Mutating a nanobody against a bacterial DUF1643 protein

The starting design was a nanobody (VHH) modelled against a bacterial DUF1643 domain-containing protein, with all three CDR loops at the interface. Structures and outcomes alike were computed rather than measured, with each effect judged by comparing predicted complexes.

Target sequence: MGAGGGAMAWDMGEGGVVNGVPAKLADGWGNQRQDGAMESSAVLSPCRLYRYELWRRWDGSRGVVMIIGLNPSTADEAHDDPTVRRCITYARDWGYGGLCLTNMFALRATHPAALKTATDPIGSDNDLHLRTAARLADLRVAAWGVNGAHRGRATAVLSSLCSLHCLRLSRNGHPMHPLYLPRGLRPEPWRASFFR

Starting nanobody: EVQLVESGGGLVKPGGSLRLSCAASGFTVRHNDVAWFRQAPGKEREFVSAIGNDGSIYYADSVKGRFTISRDNAKNSLYLQMNSLRAEDTAVYYCARLRVGARSFRPSNVKYWGQGTLVTVSS

Co-folded model of the target and the binder:
């Protein structure tokens, strides 16, 4: 690891930690789909209330796009939801072979309003997961919507990540969520000066 | 179809050197986390070295300073230069591609294994 700001250190395989979870729980991902068309996994907290990363890979000869949404809903290592399906479609259309879906808030909830009443909607390991995914991805796309400003979260994430793209900005400059956008959009570099 | 084909194994005296090669097809080493593992007789497979798709390089403590991993993206190949070999390095060496999202170098995180190449370090 580089001393000056590496992402998460790899566990050297002796019962350590994978992405902030004990290796025993991370190895529970051994239930990956083996149909050859789609490699699937996810990183959840032990209590499964937080989802830090969700991975889909369909072509190992192409790069991976990271998309940063607002918060996870129902998708997990084995199941897609509408957001995941839309993001896969985008990534395929852009010529990528994989997706890493991450979120501003790692708390799993079907409605954004639940984030405002939760004691800890972010999750203690989420920033580490965001930085690690950003290092591993070939493209980083912000797509968290207006609610990503809750608790100053957009500012915090923008200060820790760089080289972000977006699909479309709202009138007030927020990177719009994929479910509300047409399928033909392509990522554009995003200058995040409005958050400073 | 994903394939990993190792070569370069053989018999070498203690203190000697070998260079292992792994030709990958069906994926690119540039876009994936790739690694060397080894399995000594009667033991479980163990991590030796890895290079992440971001270029980060990792070594098991037992081989640091003696082994060097590298990749050649143009040839889609992974290499392991093994110097100062010891009897304890005797094993079948495997090239591996880790599953997407893996963060540990355990065999359970390997998606594809090569067939292996035998390295014997003996007087």

Numbering runs sequentially along each chain and follows no antibody scheme. CDR1 lay along the target from Arg57 to Gly63, while Asp54 in CDR2 formed a salt bridge with target Arg135. In CDR3, Val100 rested against the target's strands, and Arg97, Arg103 and Arg106 paired with target Glu39, Glu53 and Asp27, respectively. Several binder residues, including Tyr58 and Phe105, gathered around target Trp10 and Met12. Each trial was compared with the parent sequence, meaning the best design up to that point.

Trial 1, tyrosine in place of binder His31, was predicted to be damaging. The histidine had touched target Arg62 and Gly63, with its backbone hydrogen-bonded to Arg57. The mutant could not be placed reliably, so its contacts offered no explanation.

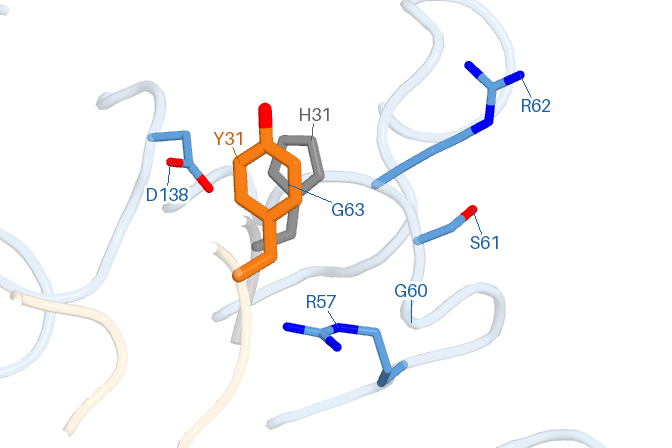
Tyrosine in place of His31 near target Arg57, Arg62 and Gly63, with the old side chain gray, the new one orange and target residues blue. In every panel, a dashed line is a polar contact in that particular model; some don't hold up in repeat predictions, and the text doesn't count them.

Trial 2 put glutamine in place of Thr28 and tryptophan in place of Leu98 in the binder, and was predicted to diminish binding sharply. Thr28 had shared a backbone hydrogen bond with target Gly60 and touched Ser61, while Leu98 had leaned on target Trp10. Both replacements were larger, but without a trustworthy model of the complex, crowding remained a guess.

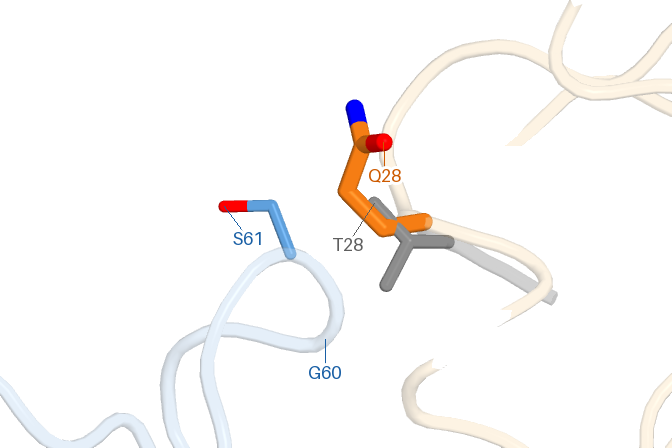
Glutamine in place of Thr28 beside target Gly60 and Ser61.

In trial 3, asparagine in place of binder Asp33 was expected to help. Both side chains lay against target Trp10, so the contacts did not explain the gain, though a neutral amide may suit an aromatic neighbour better than a carboxylate does. Asn33 entered the parent sequence.

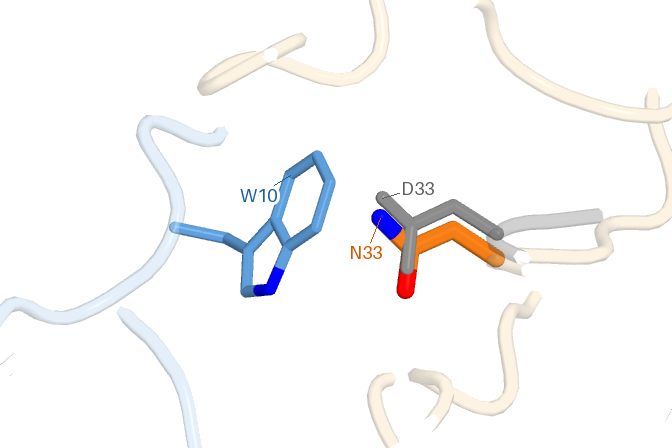
Asparagine in place of Asp33 beside target Trp10.

Trial 4 combined aspartate in place of Tyr58 with valine in place of Phe105, a pair of binder mutations predicted to boost binding. Both aromatic residues had contacted target Trp10. Now the pose shifted: Asp58 hydrogen-bonded to the backbone of target Val17, and Val105 nestled against target Gly16, Val17 and Val18, pairing backbones with Gly16. Binder Asn33 also gained contact with target Val18 and a hydrogen bond to Asn19. The smaller side chains may have let this glycine-rich loop approach. Both were carried forward, although this trial could not divide the credit.

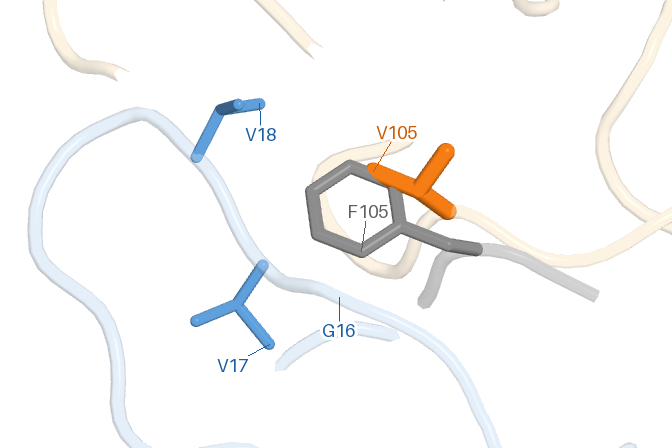
Valine in place of Phe105 near target Gly16, Val17 and Val18, with the old binder laid onto the new pose.

In trial 5, tyrosine in place of binder Asp54 and glutamine in place of Arg99 were expected to hurt considerably. Tyr54 still touched target Arg135 but gave up the salt bridge, whereas Gln99 kept the arginine's contact with target Gln32. The lost charge pair was one possible cause, but either mutation could have been responsible.

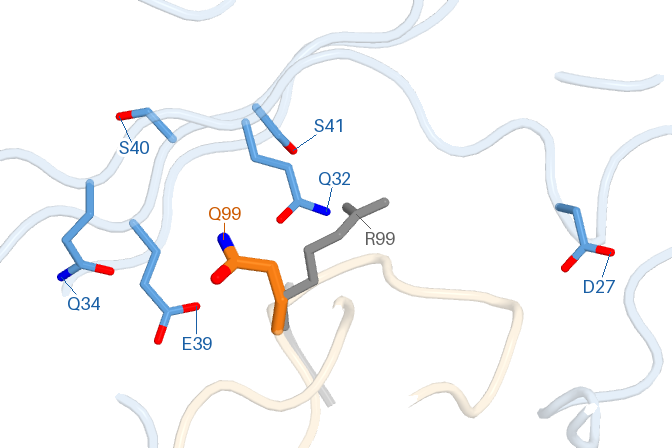
Glutamine in place of Arg99 near target Gln32, Glu39 and Ser41.

Trial 6 gave the binder tyrosine in place of His31 and serine in place of Gly52, and was predicted to diminish binding. Tyr31 kept the histidine's contacts and added target Ser61 and Asp138. Ser52 hydrogen-bonded to the backbone of target Asn19, a residue the glycine had only grazed. However, binder Asn33 and Ser56 lost their hydrogen bonds to Asn19, which may have outweighed these additions.

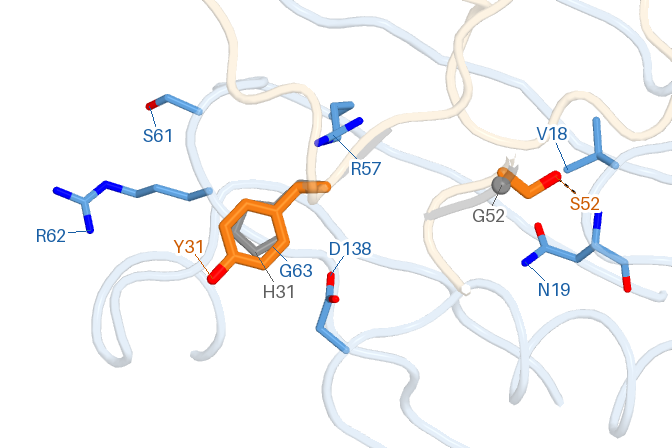
Tyrosine in place of His31 and serine in place of Gly52, with target Asn19, Arg57, Ser61 and Asp138.

Tyrosine in place of binder Phe27 and tyrosine in place of Val105, in trial 7, were predicted to be damaging. Position 27 stayed against target Gly60, but Tyr105 found no lasting partner where valine had held target Gly16 through Val18. The pose moved and binder Asn33 lost its hold on that loop, suggesting that a large ring at 105 fitted this arrangement poorly.

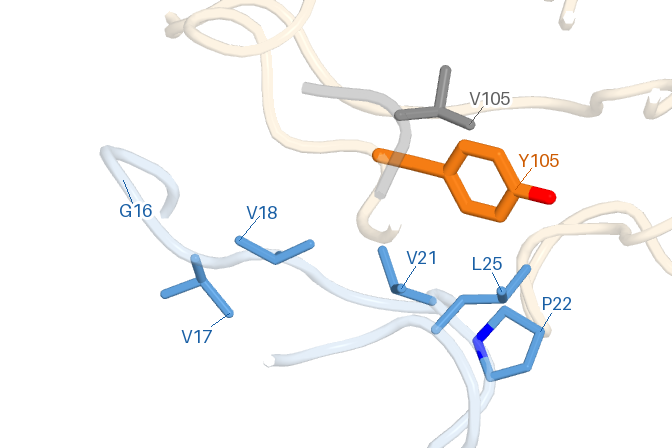
Tyrosine in place of Val105 near target Gly16, Val17 and Val18.

Trial 8 restored tyrosine in place of binder Asp58 and was predicted to diminish binding greatly. The hydrogen bond to target Val17 gave way to packing against Ala7, Met8 and Trp10. As the pose shifted, binder Asn33 left target Val18 and Asn19 and returned to Trp10. This single reversion showed that Asp58 mattered with Val105 present, probably by favoring the grip around target Val17.

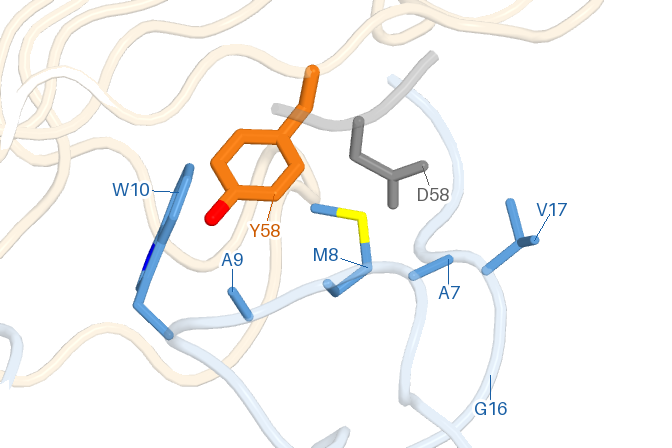
Tyrosine in place of Asp58 with target Ala7, Met8, Trp10 and Val17.

For trial 9, phenylalanine in place of binder Arg30 and aspartate in place of Ser56 were predicted to be highly damaging. Arg30 had only brushed target Asp138, while Ser56 had hydrogen-bonded to the backbone of target Asn19. Neither replacement made a persistent contact, and the binder shifted. Aspartate normally cannot donate a hydrogen bond as serine's hydroxyl can, which may have contributed.

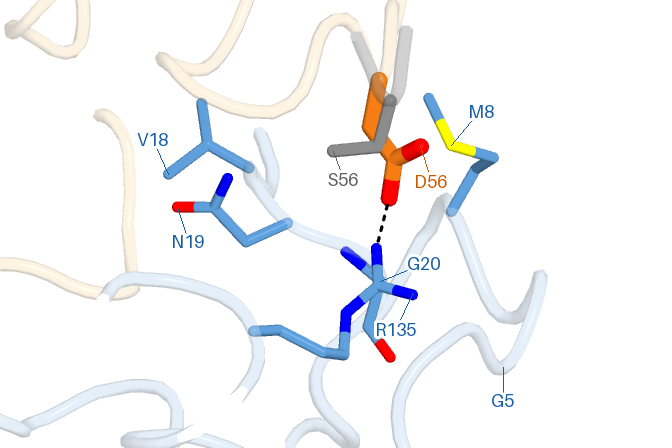
Aspartate in place of Ser56 near target Val18, Asn19 and Gly20.

Trial 10 placed two mutations in CDR3, phenylalanine in place of Val100 and serine in place of Arg106, and was expected to hurt badly. Phe100 kept valine's contacts with target Glu39, Trp55 and Arg57 and also reached Arg56 and Val64. Ser106 lost the arginine's hold, which in this parent sequence included a salt bridge to target Asp11 and hydrogen bonds to the Asp11 and Gly13 backbones. The pose shifted, perhaps through the added bulk, the lost anchor or both.

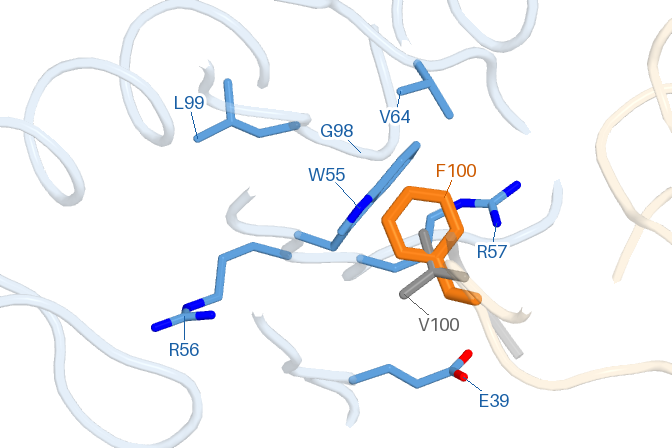
Phenylalanine in place of Val100 among target Glu39, Trp55, Arg56, Arg57 and Val64.

In trial 11, tyrosine in place of binder His31 and serine in place of Arg106 were predicted to be strongly damaging. The binder adopted a different pose, with Tyr31 again adding target Ser61 and Asp138, and Ser106 losing the arginine's contacts from target Asp11 to Gly13. Both designs carrying Ser106 had fared very poorly, hinting that arginine's reach and charge mattered, though neither isolated it.

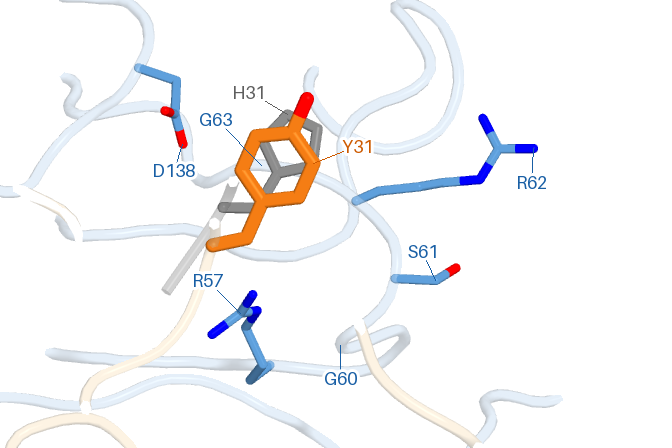
Tyrosine in place of His31 near target Arg57, Ser61 and Asp138.

Trial 12, lysine in place of binder Arg103 and serine in place of Asn109, was predicted to be tolerated, with essentially no change. Lys103 packed somewhat differently but preserved the salt bridge to target Glu53 and the backbone pairing with Val18, so either long cation seemed to serve. Ser109 dropped a hydrogen bond to target Asp27 at no evident net cost. The parent sequence stayed as it was.

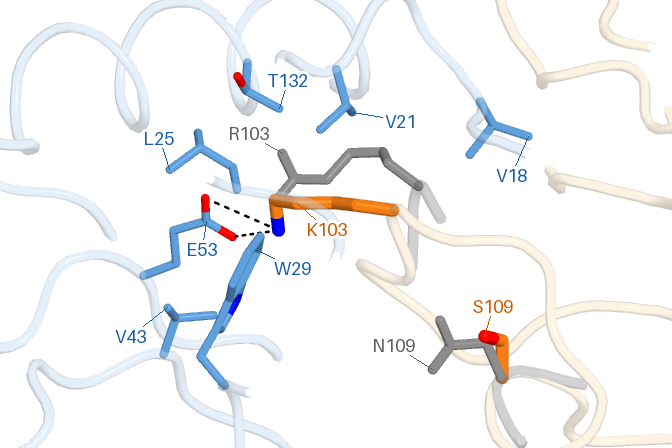
Lysine in place of Arg103 and serine in place of Asn109, with target Val18, Val21, Leu25 and Glu53.

Phenylalanine in place of binder Arg97 and aspartate in place of Ser104 made up trial 13, which was predicted to diminish binding severely. Arg97 had formed a salt bridge with target Glu39, despite lying near the target's positive Arg57, and Ser104 had touched target Ala26. No dependable pose emerged, so the idea that a less positive CDR3 suited the nearby target acids poorly remained tentative.

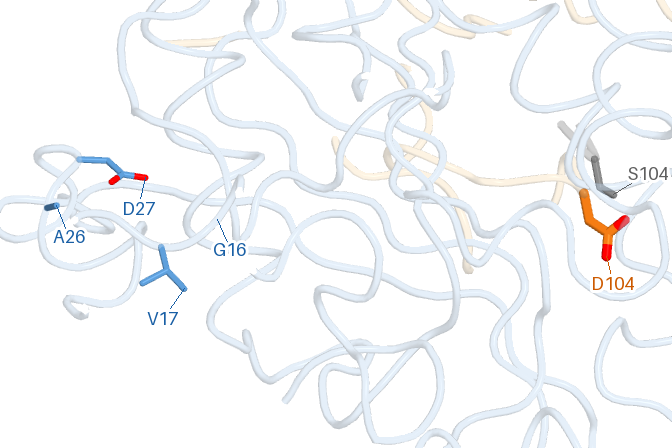
Aspartate in place of Ser104 near target Ala26 and Asp27.

Trial 14 put isoleucine in place of Asp54 and threonine in place of Ile57 in CDR2, and was predicted to be advantageous. Ile54 gave up the salt bridge to target Arg135 and the hydrogen bond to Asn19, but lay against both residues and also reached Leu136. Binder position 57 had no stable target contact before or after, while binder Arg99 gained a hydrogen bond to target Ser41. Hydrophobic packing against the helix plausibly repaid the lost charge pair, making that loss alone a weak explanation for trial 5. Both mutations joined the parent sequence.

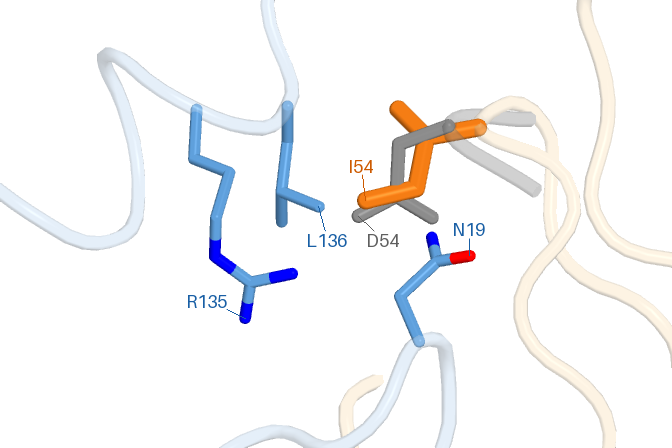
Isoleucine in place of Asp54 beside target Asn19, Arg135 and Leu136.

In trial 15, serine in place of binder Ile54 was expected to hurt substantially. Serine hydrogen-bonded to target Asn19 but no longer covered Arg135 or Leu136, and binder Arg99 lost its bond to target Ser41. Across the variants at 54, a branched aliphatic side chain appeared to fit best, as only isoleucine reached target Leu136.

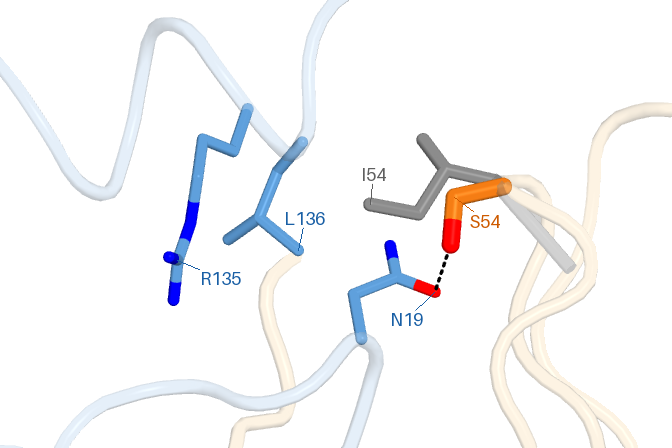
Serine in place of Ile54 beside target Asn19, Arg135 and Leu136.

Trial 16, lysine in place of binder Arg99, was predicted to be damaging. Lysine settled against target Gln32 and lost the hydrogen bond to Ser41, and new contacts elsewhere did not compensate. Since the charge was unchanged, arginine's reach and hydrogen-bonding geometry probably made the difference.

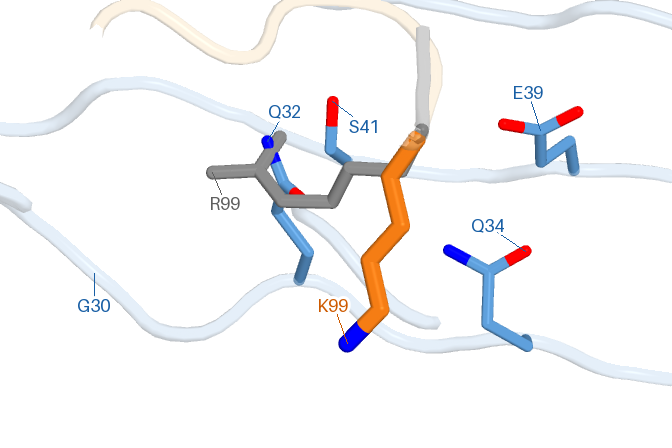
Lysine in place of Arg99 near target Gln32, Glu39 and Ser41.

The best design overall came from trial 14. It differed from the start by carrying Asn33, Ile54, Thr57, Asp58 and Val105, which together were predicted to boost binding greatly, and its interface was modelled with confidence.

Final nanobody: EVQLVESGGGLVKPGGSLRLSCAASGFTVRHNNVAWFRQAPGKEREFVSAIGNIGSTDYADSVKGRFTISRDNAKNSLYLQMNSLRAEDTAVYYCARLRVGARSVRPSNVKYWGQGTLVTVSS

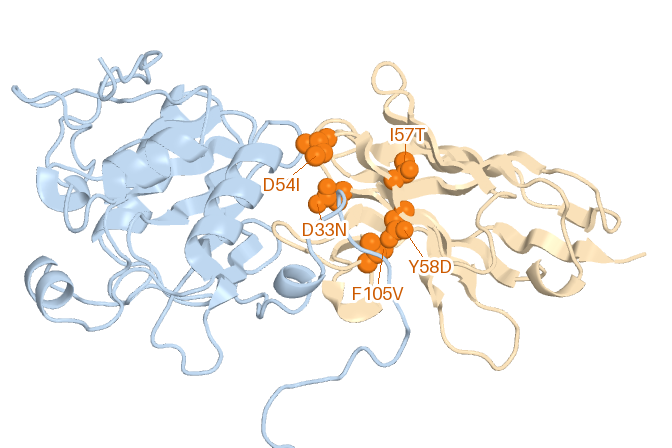
The whole final complex, with the target pale blue, the binder pale orange and side chains that differ from the start as orange spheres.

Against this target, the predictions favored a binder that gripped the loop from Gly15 to Asn19 over one gathered around Trp10. On the binder, that meant a neutral amide at 33, serine at 56, aspartate at 58 and a compact valine at 105, with a branched hydrophobe at 54 covering target Arg135 and Leu136. In CDR3, the favored design kept Val100 against target Trp55, Arg97 paired with target Glu39, Arg99 bonded to target Ser41 and Arg106 beside a target aspartate, while either arginine or lysine at 103 could meet target Glu53. In CDR1, it retained Thr28, His31 and Asn32 along target Arg57 to Gly63. The predictions argued against tyrosine at binder positions 31 and 58, serine at 54 and lysine at 99. With less certainty, because the mutations came in pairs, they also disfavored aromatic rings at 54, 97, 98, 100 and 105, acids at 56 and 104, and a short side chain at 106.